# Side-chain edits in a nanobody directed at a DUF2019 protein

An exposed helical surface that mixes aromatic rings with charged side chains poses a double problem: a binder must cover the rings without leaving the nearby polar groups stripped of water and unpaired. The target here, a DUF2019 domain-containing protein from *Butyricimonas virosa*, presented such a surface to a nanobody (VHH). All structures and binding outcomes below are predictions, with no affinity measurements behind them.

Target sequence, possibly one domain of the protein: MRKIKNVEDALILFESNVDIIHECSKSGNYRKGNRAYDHVETIVKYLLENNAIESLKTFYESSDLYLRLSAAVYLAPLDSENCYKIIKEIMDADEGWASFDAKYTLKEWSKLSDPKVYDRILAK

Starting nanobody: QVQLQESGGGLVQAGGSLRLSCAASGSIENFPTVGWYRQAPGKEREFVAAITSYGNLKYADSVKGRFTISRDNAKNTVYLQMNSLKPEDTAVYYCAVRYSILDTRMYWGQGTQVTVSS

Co-folded model of the target and the binder:
């Protein structure tokens, strides 16, 4: 992955790599998907270090349900009520990969919404 | 790294049945999702079925009603029961796991060949 230039660039890279993860979940291209996940973790760390993680809220109303889910997952530690509602709406849509992941995500909600999640990401 | 081993593949006549098994080096109940994918010669790998640690299921449309994914935590194994097999089901079948809720990386087995003769 190229060097992140600024917050707007980080958002472009986040969307691009989340889309790769989604497509690789469908196709089974796990090496490409795993690399894209590593990129997302780097992007989220960058946003946290620059006090800009809330910029991911721009994806809350995305028509791409997988992108919306991914943003809500990373925002859950600081915006848990809104993220829970968003993920529940995705689960209730009951369509595709995003809804399947949302079902599991809500069953693990206390782990996902724990503020210590950010400490783990920053420690990387 | 987790290691996955598929078994149960083979040659079967159309209309027949096979059961695939996926054994993991770690406890499979700790993985959020265990899934099956397949790849026919000259084709892209494609999703077949998945099961979560909470028993939620997902199937590709092409296998709904014919294939059943299940989990046996006591045996640390995920199964794919394949009924009413068609020549179009001929492929290498791969087991895959996702590590955790926040770690969407997937880890894959070596695959097992399924050949359905007409």
């Amino acid at each position: 992955m190229r060097k992140i230039k600024n917050v707007e660039d980080a958002l472009i890279l986040f969307e691009s790599n989340v889309d790769i993860i989604h497509e690789c979940s469908k196709s089974g291209n796990y090496r490409k998907g795993n690399r894209a996940y590593d990129h997302v973790e780097t992007i989220v760390k960058y946003l946290l270090e620059n006090n800009a993680i809330e910029s991911l809220k721009t994806f809350y109303e995305s028509s791409d349900l997988y992108l919306r889910l991914s943003a809500a997952v990373y925002l859950a530690p600081l915006d848990s009520e809104n993220c829970y509602k968003i993920i529940k709406e995705i689960m209730d849509a009951d369509e595709g990969w995003a809804s399947f992941d949302a079902k599991y995500t809500l069953k693990e909600w206390s782990k996902l919404s724990d503020p210590k999640v950010y400490d783990r990401i920053l420690a990387k | 790294q987790v290691q996955l081993q598929e078994s149960g593949g083979g040659l079967v006549q159309a209309g027949g049945s096979l059961r695939l098994s996926c054994a993991a080096s770690g406890s499979i109940e700790n993985f959020p999702t265990v899934g099956w994918y397949r790849q026919a010669p000259g084709k892209e790998r494609e999703f077949v079925a998945a099961i979560t640690s909470y028993g939620n299921l997902k199937y590709a449309d092409s296998v709904k009603g014919r294939f059943t994914i299940s989990r046996d935590n006591a045996k640390n194994t995920v199964y794919l029961q394949m009924n009413s097999l068609k020549p179009e089901d001929t492929a290498v079948y791969y087991c895959a796991v996702r590590y955790s809720i926040l770690d969407t990386r997937m880890y894959w087995g070596q695959g097992t060949q399924v050949t359905v003769s007409s």

Numbering runs sequentially along each chain rather than by an antibody scheme. Each variant was made from, and compared with, the working design, meaning the best one up to that point.

## M106L

M106L, in CDR3, was predicted to weaken binding and was dropped. Leucine preserved methionine's backbone hydrogen bond to target Asn34, but binder Thr33 lost target Phe100, and binder Ile101 traded target Thr105 for Leu112. The branched side chain may have shifted the loop, although the local contacts did not explain the result.

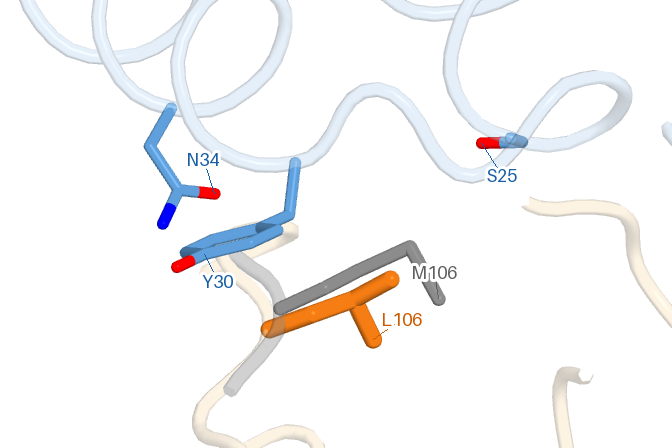
M106L beside target Ser25, Tyr30 and Asn34, with the old side chain gray, the new one orange and target residues blue. The close-ups each come from a single predicted structure, whose polar contacts are dashed; the text goes by what most predictions agree on, which may be fewer bonds.

## K58S

The CDR2 edit K58S came out behind in the prediction and was not kept. Lysine had lain against target Trp97 and Phe100, whereas serine reached only Phe100, and binder Asn56 also lost target Lys103. Lysine's long hydrocarbon stem can cover aromatic surface, which serine was probably too short to do.

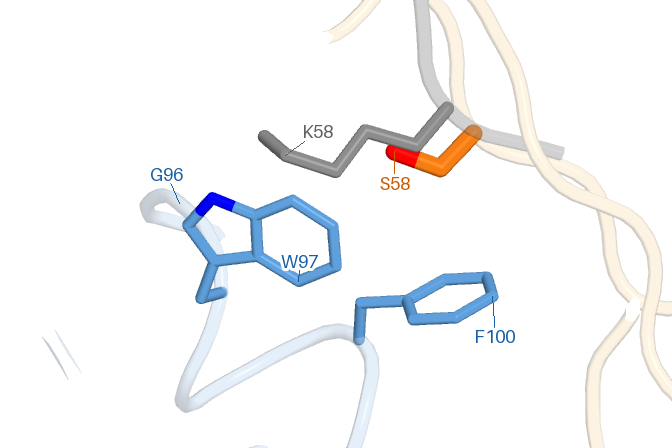
K58S with target Gly96, Trp97 and Phe100.

## A50P

A50P, in CDR2, was predicted to diminish binding sharply and was discarded. Alanine had rested on target Phe100; with proline, no reliable complex emerged. Proline lacks a backbone NH and may have distorted the strand or crowded the target's ring.

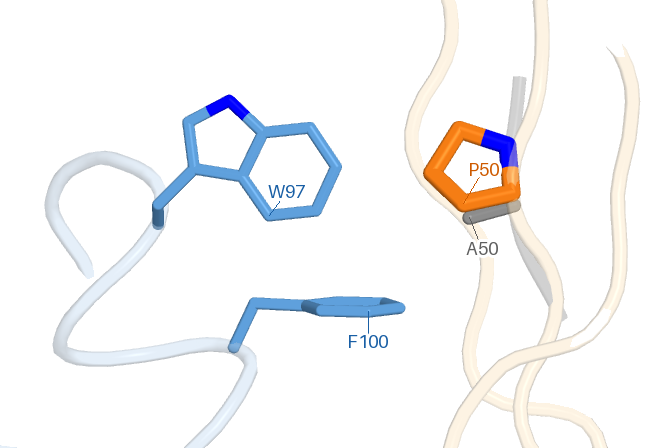
A50P near target Trp97 and Phe100.

## S53I

With S53I, also in CDR2, predicted affinity was essentially unchanged, so serine stayed. Isoleucine packed against target Tyr104, which serine had only grazed, but the added nonpolar contact brought no evident benefit.

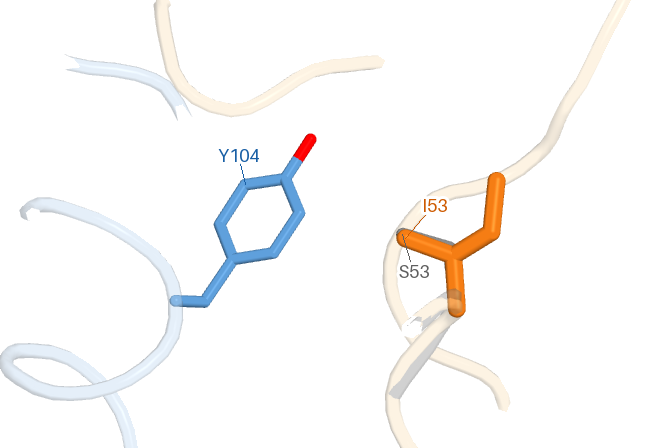
S53I beside target Tyr104.

## A50R

The A50R variant was predicted to bind far more weakly and was rejected. The CDR2 alanine's contact with target Phe100 gave way to an uncertain binding mode. Together with the proline result, this suggested little room for more than a methyl group.

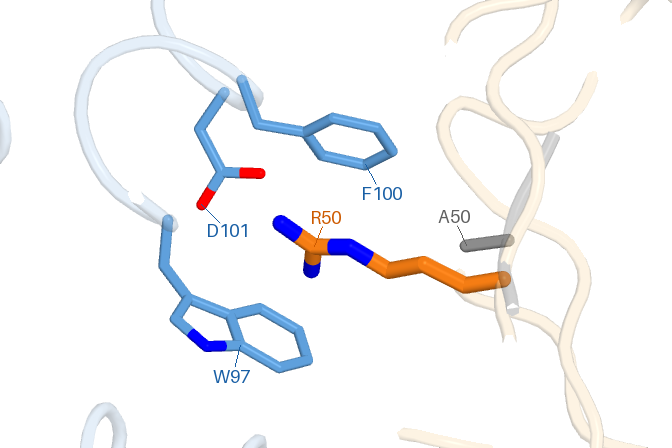
A50R with target Trp97, Phe100 and Asp101.

## Y54R

Predicted affinity decreased steeply with Y54R in CDR2, and tyrosine was retained. Its ring had touched target Tyr104, Lys107 and Glu108, with a hydrogen bond to Glu108. Arginine could in principle pair with that glutamate, yet the variant could not be placed with confidence. A flexible cation near Lys107 was probably a poor substitute for a neutral, hydrogen-bonding ring.

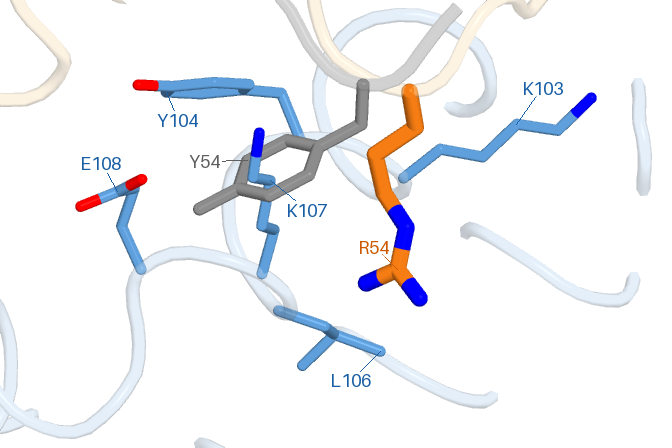
Y54R among target Lys103, Tyr104, Lys107 and Glu108.

## D103R

D103R, in CDR3, was predicted to strengthen binding and became the working design. Aspartate had packed against target Tyr37, while arginine merely brushed target Tyr37 and Tyr104. Nearby, binder Arg98 gained a hydrogen bond to target Ser25 and packing with Trp97, and binder Ile101 moved from target Tyr104 and Thr105 to Ser70. Binder Arg45 lost target Gly28.

Since arginine itself touched so little, the gain may have come from loop rearrangement, or from removing a negative charge at a site containing the target's Asp38, Glu41 and Asp101.

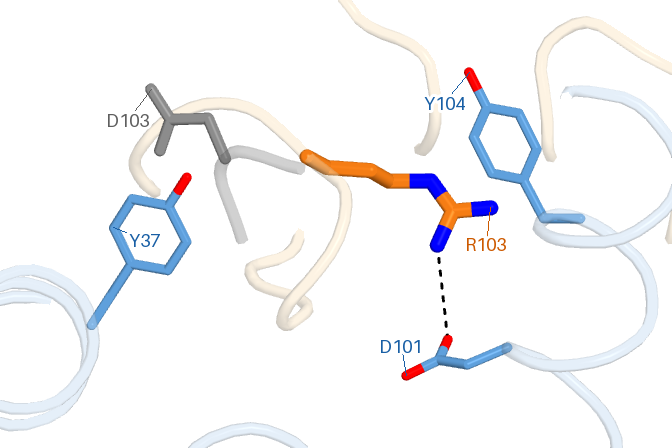
D103R with target Tyr37, Asp101 and Tyr104.

## N56W

The CDR2 variant N56W came out far behind in the prediction and was set aside. Asparagine had only skimmed target Phe100 and Lys103, whereas tryptophan packed against Lys103, Tyr104 and Lys107. Binder Ser53 also gained a hydrogen bond to target Tyr104. However, binder Tyr54 stopped packing on target Glu108, and binder Thr33 lost target Phe100, so the bulky indole may have displaced more useful contacts than it supplied.

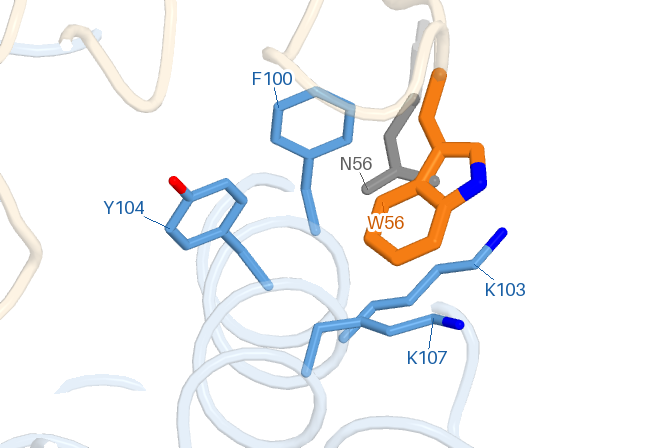
N56W with target Phe100, Lys103, Tyr104 and Lys107.

## K58F

K58F was predicted to weaken binding greatly and was not adopted. The CDR2 lysine had spanned target Trp97 and Phe100, but phenylalanine yielded no dependable pose. An aromatic neighbourhood evidently did not guarantee room for another ring, perhaps because a ring cannot bend as lysine does.

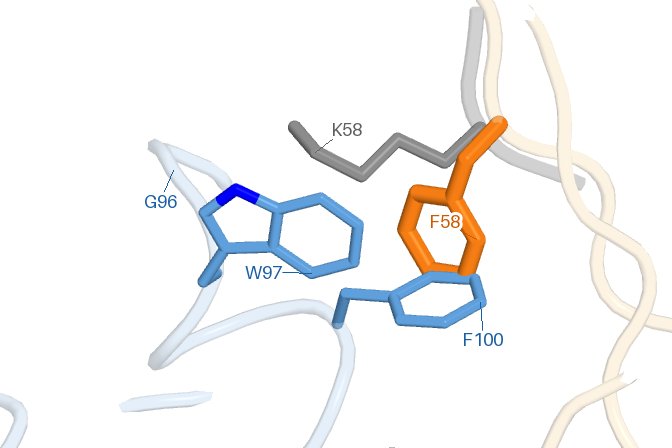
K58F near target Gly96, Trp97 and Phe100, with the variant superposed on the earlier design's pose.

## Y107F

Y107F, in CDR3, left predicted binding about level and was not carried forward. Tyrosine had scarcely touched target Tyr30, and phenylalanine made no persistent target contact. The hydroxyl appeared dispensable at this peripheral position.

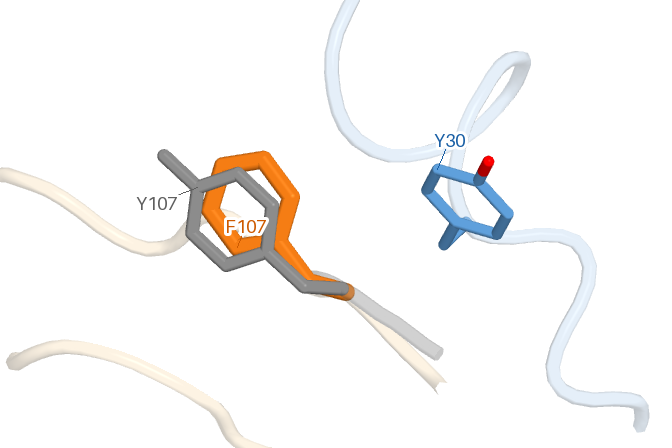
Y107F near target Tyr30.

## K58N

Predicted affinity decreased substantially with K58N, so lysine remained in CDR2. Like serine, asparagine kept target Phe100 but lost Trp97. The substitutions together suggested a need for both reach and flexibility, though a role for lysine's positive charge could not be excluded.

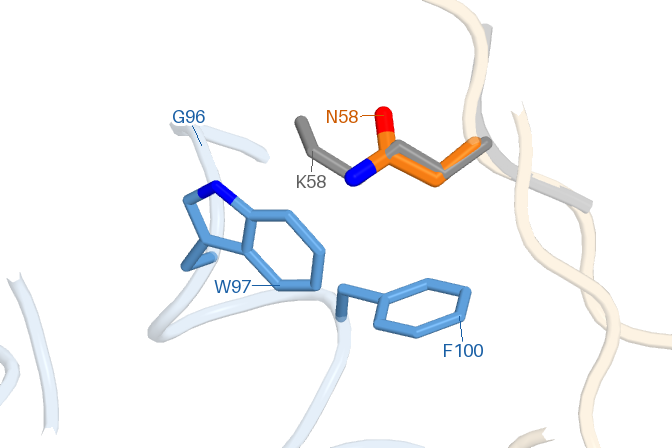
K58N with target Gly96, Trp97 and Phe100.

## T52Y

T52Y, in CDR2, was predicted to bind much more weakly and was discarded. Threonine had nestled against target Phe100 and Tyr104, and no trustworthy arrangement was found with tyrosine. The larger side chain may not have fitted beside those rings.

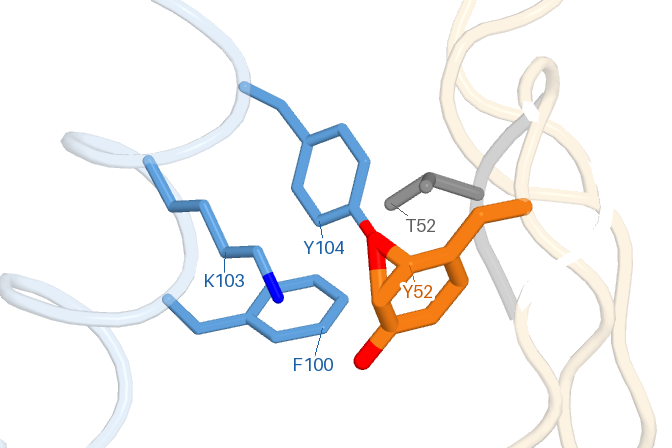
T52Y with target Phe100, Lys103 and Tyr104.

## T52V

T52V was predicted to diminish binding severely and was dropped. Valine nearly matches threonine in shape, yet the packing on target Phe100 and Tyr104 gave way to an ill-defined pose. Size alone therefore could not account for this position. Threonine's hydroxyl may have supported the CDR2 conformation, although the target contacts offered no direct explanation.

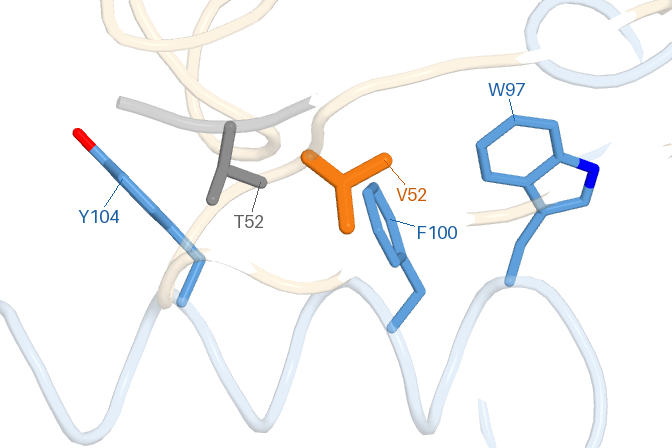
T52V near target Trp97, Phe100 and Tyr104, with the variant superposed on the earlier design's pose.

## L102F

The CDR3 edit L102F made little difference to predicted affinity, and leucine was kept. Leucine had packed against target Val73, Thr105 and Leu112. Phenylalanine retained Val73 and Leu112 and lost Thr105, while its backbone and that of binder Arg103 gained hydrogen bonds to target Tyr37. This largely nonpolar patch seemed to accept a ring without rewarding it.

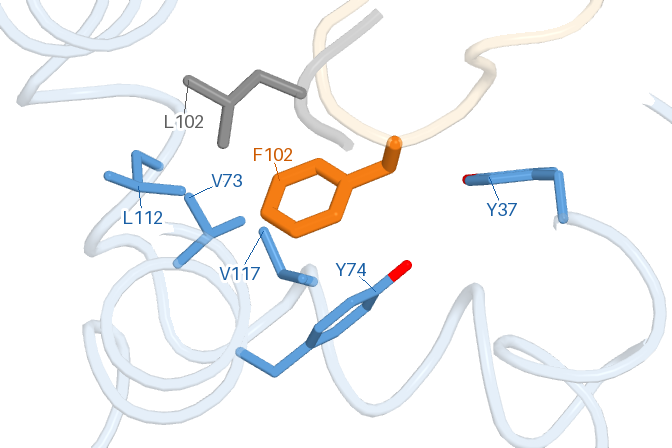
L102F with target Tyr37, Val73 and Leu112, with the old binder superposed on the new pose.

## L102I

L102I came out roughly even in the prediction and was not adopted. Of leucine's target partners, isoleucine kept Val73 and gave up Thr105 and Leu112. Binder Arg103 gained packing and a backbone hydrogen bond with target Tyr37, while binder Arg98 lost target Trp97. CDR3 seemed able to exchange contacts at little net cost.

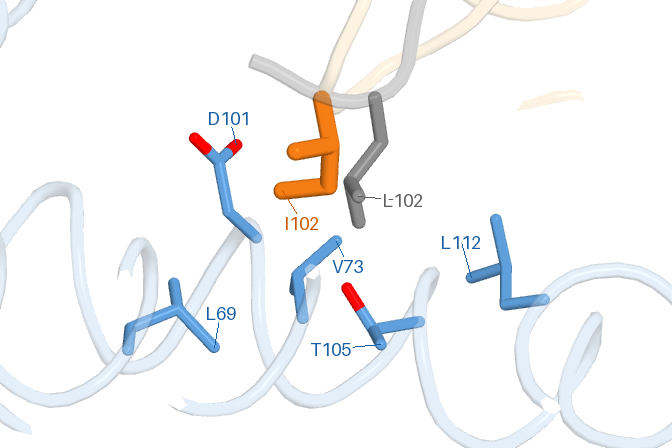
L102I with target Val73, Thr105 and Leu112.

## Y54F

Y54F was predicted to weaken binding by a wide margin and was rejected. The CDR2 ring still packed against target Tyr104, Lys107 and Glu108, but the hydrogen bond to Glu108 disappeared with the hydroxyl. Some CDR3 contacts shifted too, but similar shifts had accompanied neutral edits, making the lost bond the likelier cause. With the arginine result, this suggested that ring and hydroxyl were needed together.

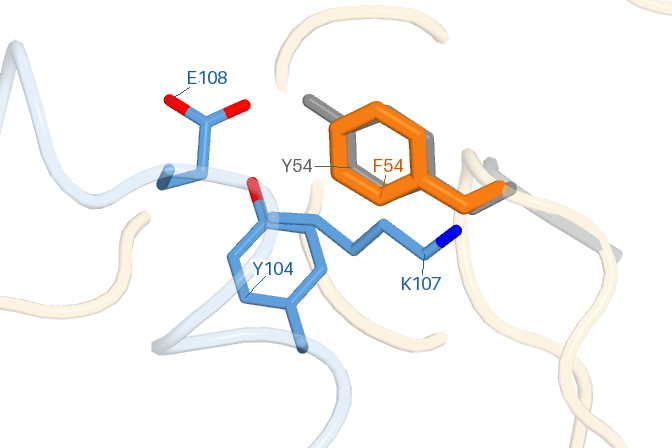
Y54F with target Tyr104, Lys107 and Glu108.

## R103G

R103G, in CDR3, was predicted to boost binding and became the working design. Arginine had brushed target Tyr37 and Tyr104, and glycine only grazed target Tyr37 and Glu41, so direct contacts did not explain the gain. Positive charge was apparently unnecessary here. Glycine, like arginine, avoided the original negative charge, and its backbone freedom may also have helped the loop settle.

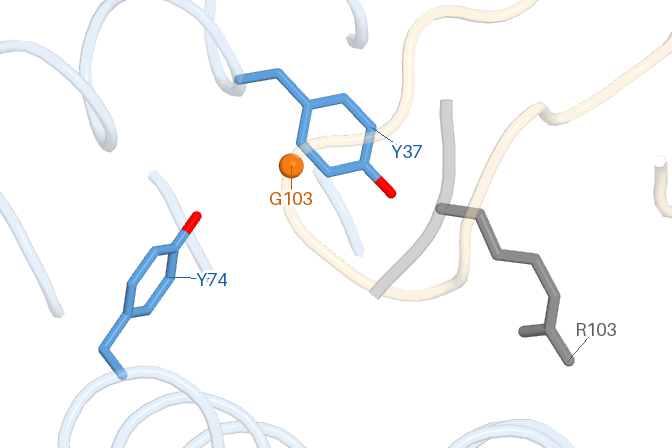
R103G near target Tyr37 and Tyr74, with the old binder superposed on the new pose.

## The resulting design

The best design overall differed from the start only by D103G, reached by way of arginine. It was predicted to bind far more tightly than the starting nanobody, and its interface was modelled with moderate confidence.

Final nanobody: QVQLQESGGGLVQAGGSLRLSCAASGSIENFPTVGWYRQAPGKEREFVAAITSYGNLKYADSVKGRFTISRDNAKNTVYLQMNSLKPEDTAVYYCAVRYSILGTRMYWGQGTQVTVSS

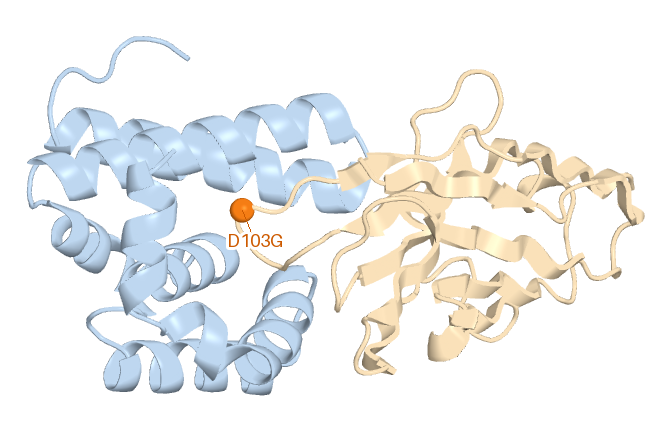
The whole final complex, with the target pale blue, the binder pale orange and the D103G position marked by orange spheres.

## What the target asks of a binder

The predictions favored a close CDR2 fit over the target's Trp97, Phe100 and Tyr104. On the binder, that meant a small alanine at 50, threonine at 52, a long and flexible lysine at 58, and a tyrosine at 54 able to hydrogen-bond to target Glu108. They disfavored proline or arginine at 50, tryptophan at 56, short or aromatic replacements at 58, and even the removal of a hydroxyl at 52 or 54.

In CDR3, the predictions favored glycine over arginine, and arginine over aspartate, at 103, and methionine over leucine at 106. Leucine, isoleucine and phenylalanine served about equally at 102, while the edits at 107 and at CDR2 position 53 made little difference.

Other modelled anchors were never edited, so their preferences remain untested. Binder Arg98 and Arg105 formed salt bridges with target Asp101 and Asp38, respectively. In the framework, binder Tyr37 and Phe47 hydrogen-bonded to the backbone of target Ser25 and Lys26, and binder Trp108 covered target Gly28 and Tyr30. Overall, the predictions favored preserving the CDR2 face and freeing the CDR3 backbone at 103 over adding bulk to gain contacts.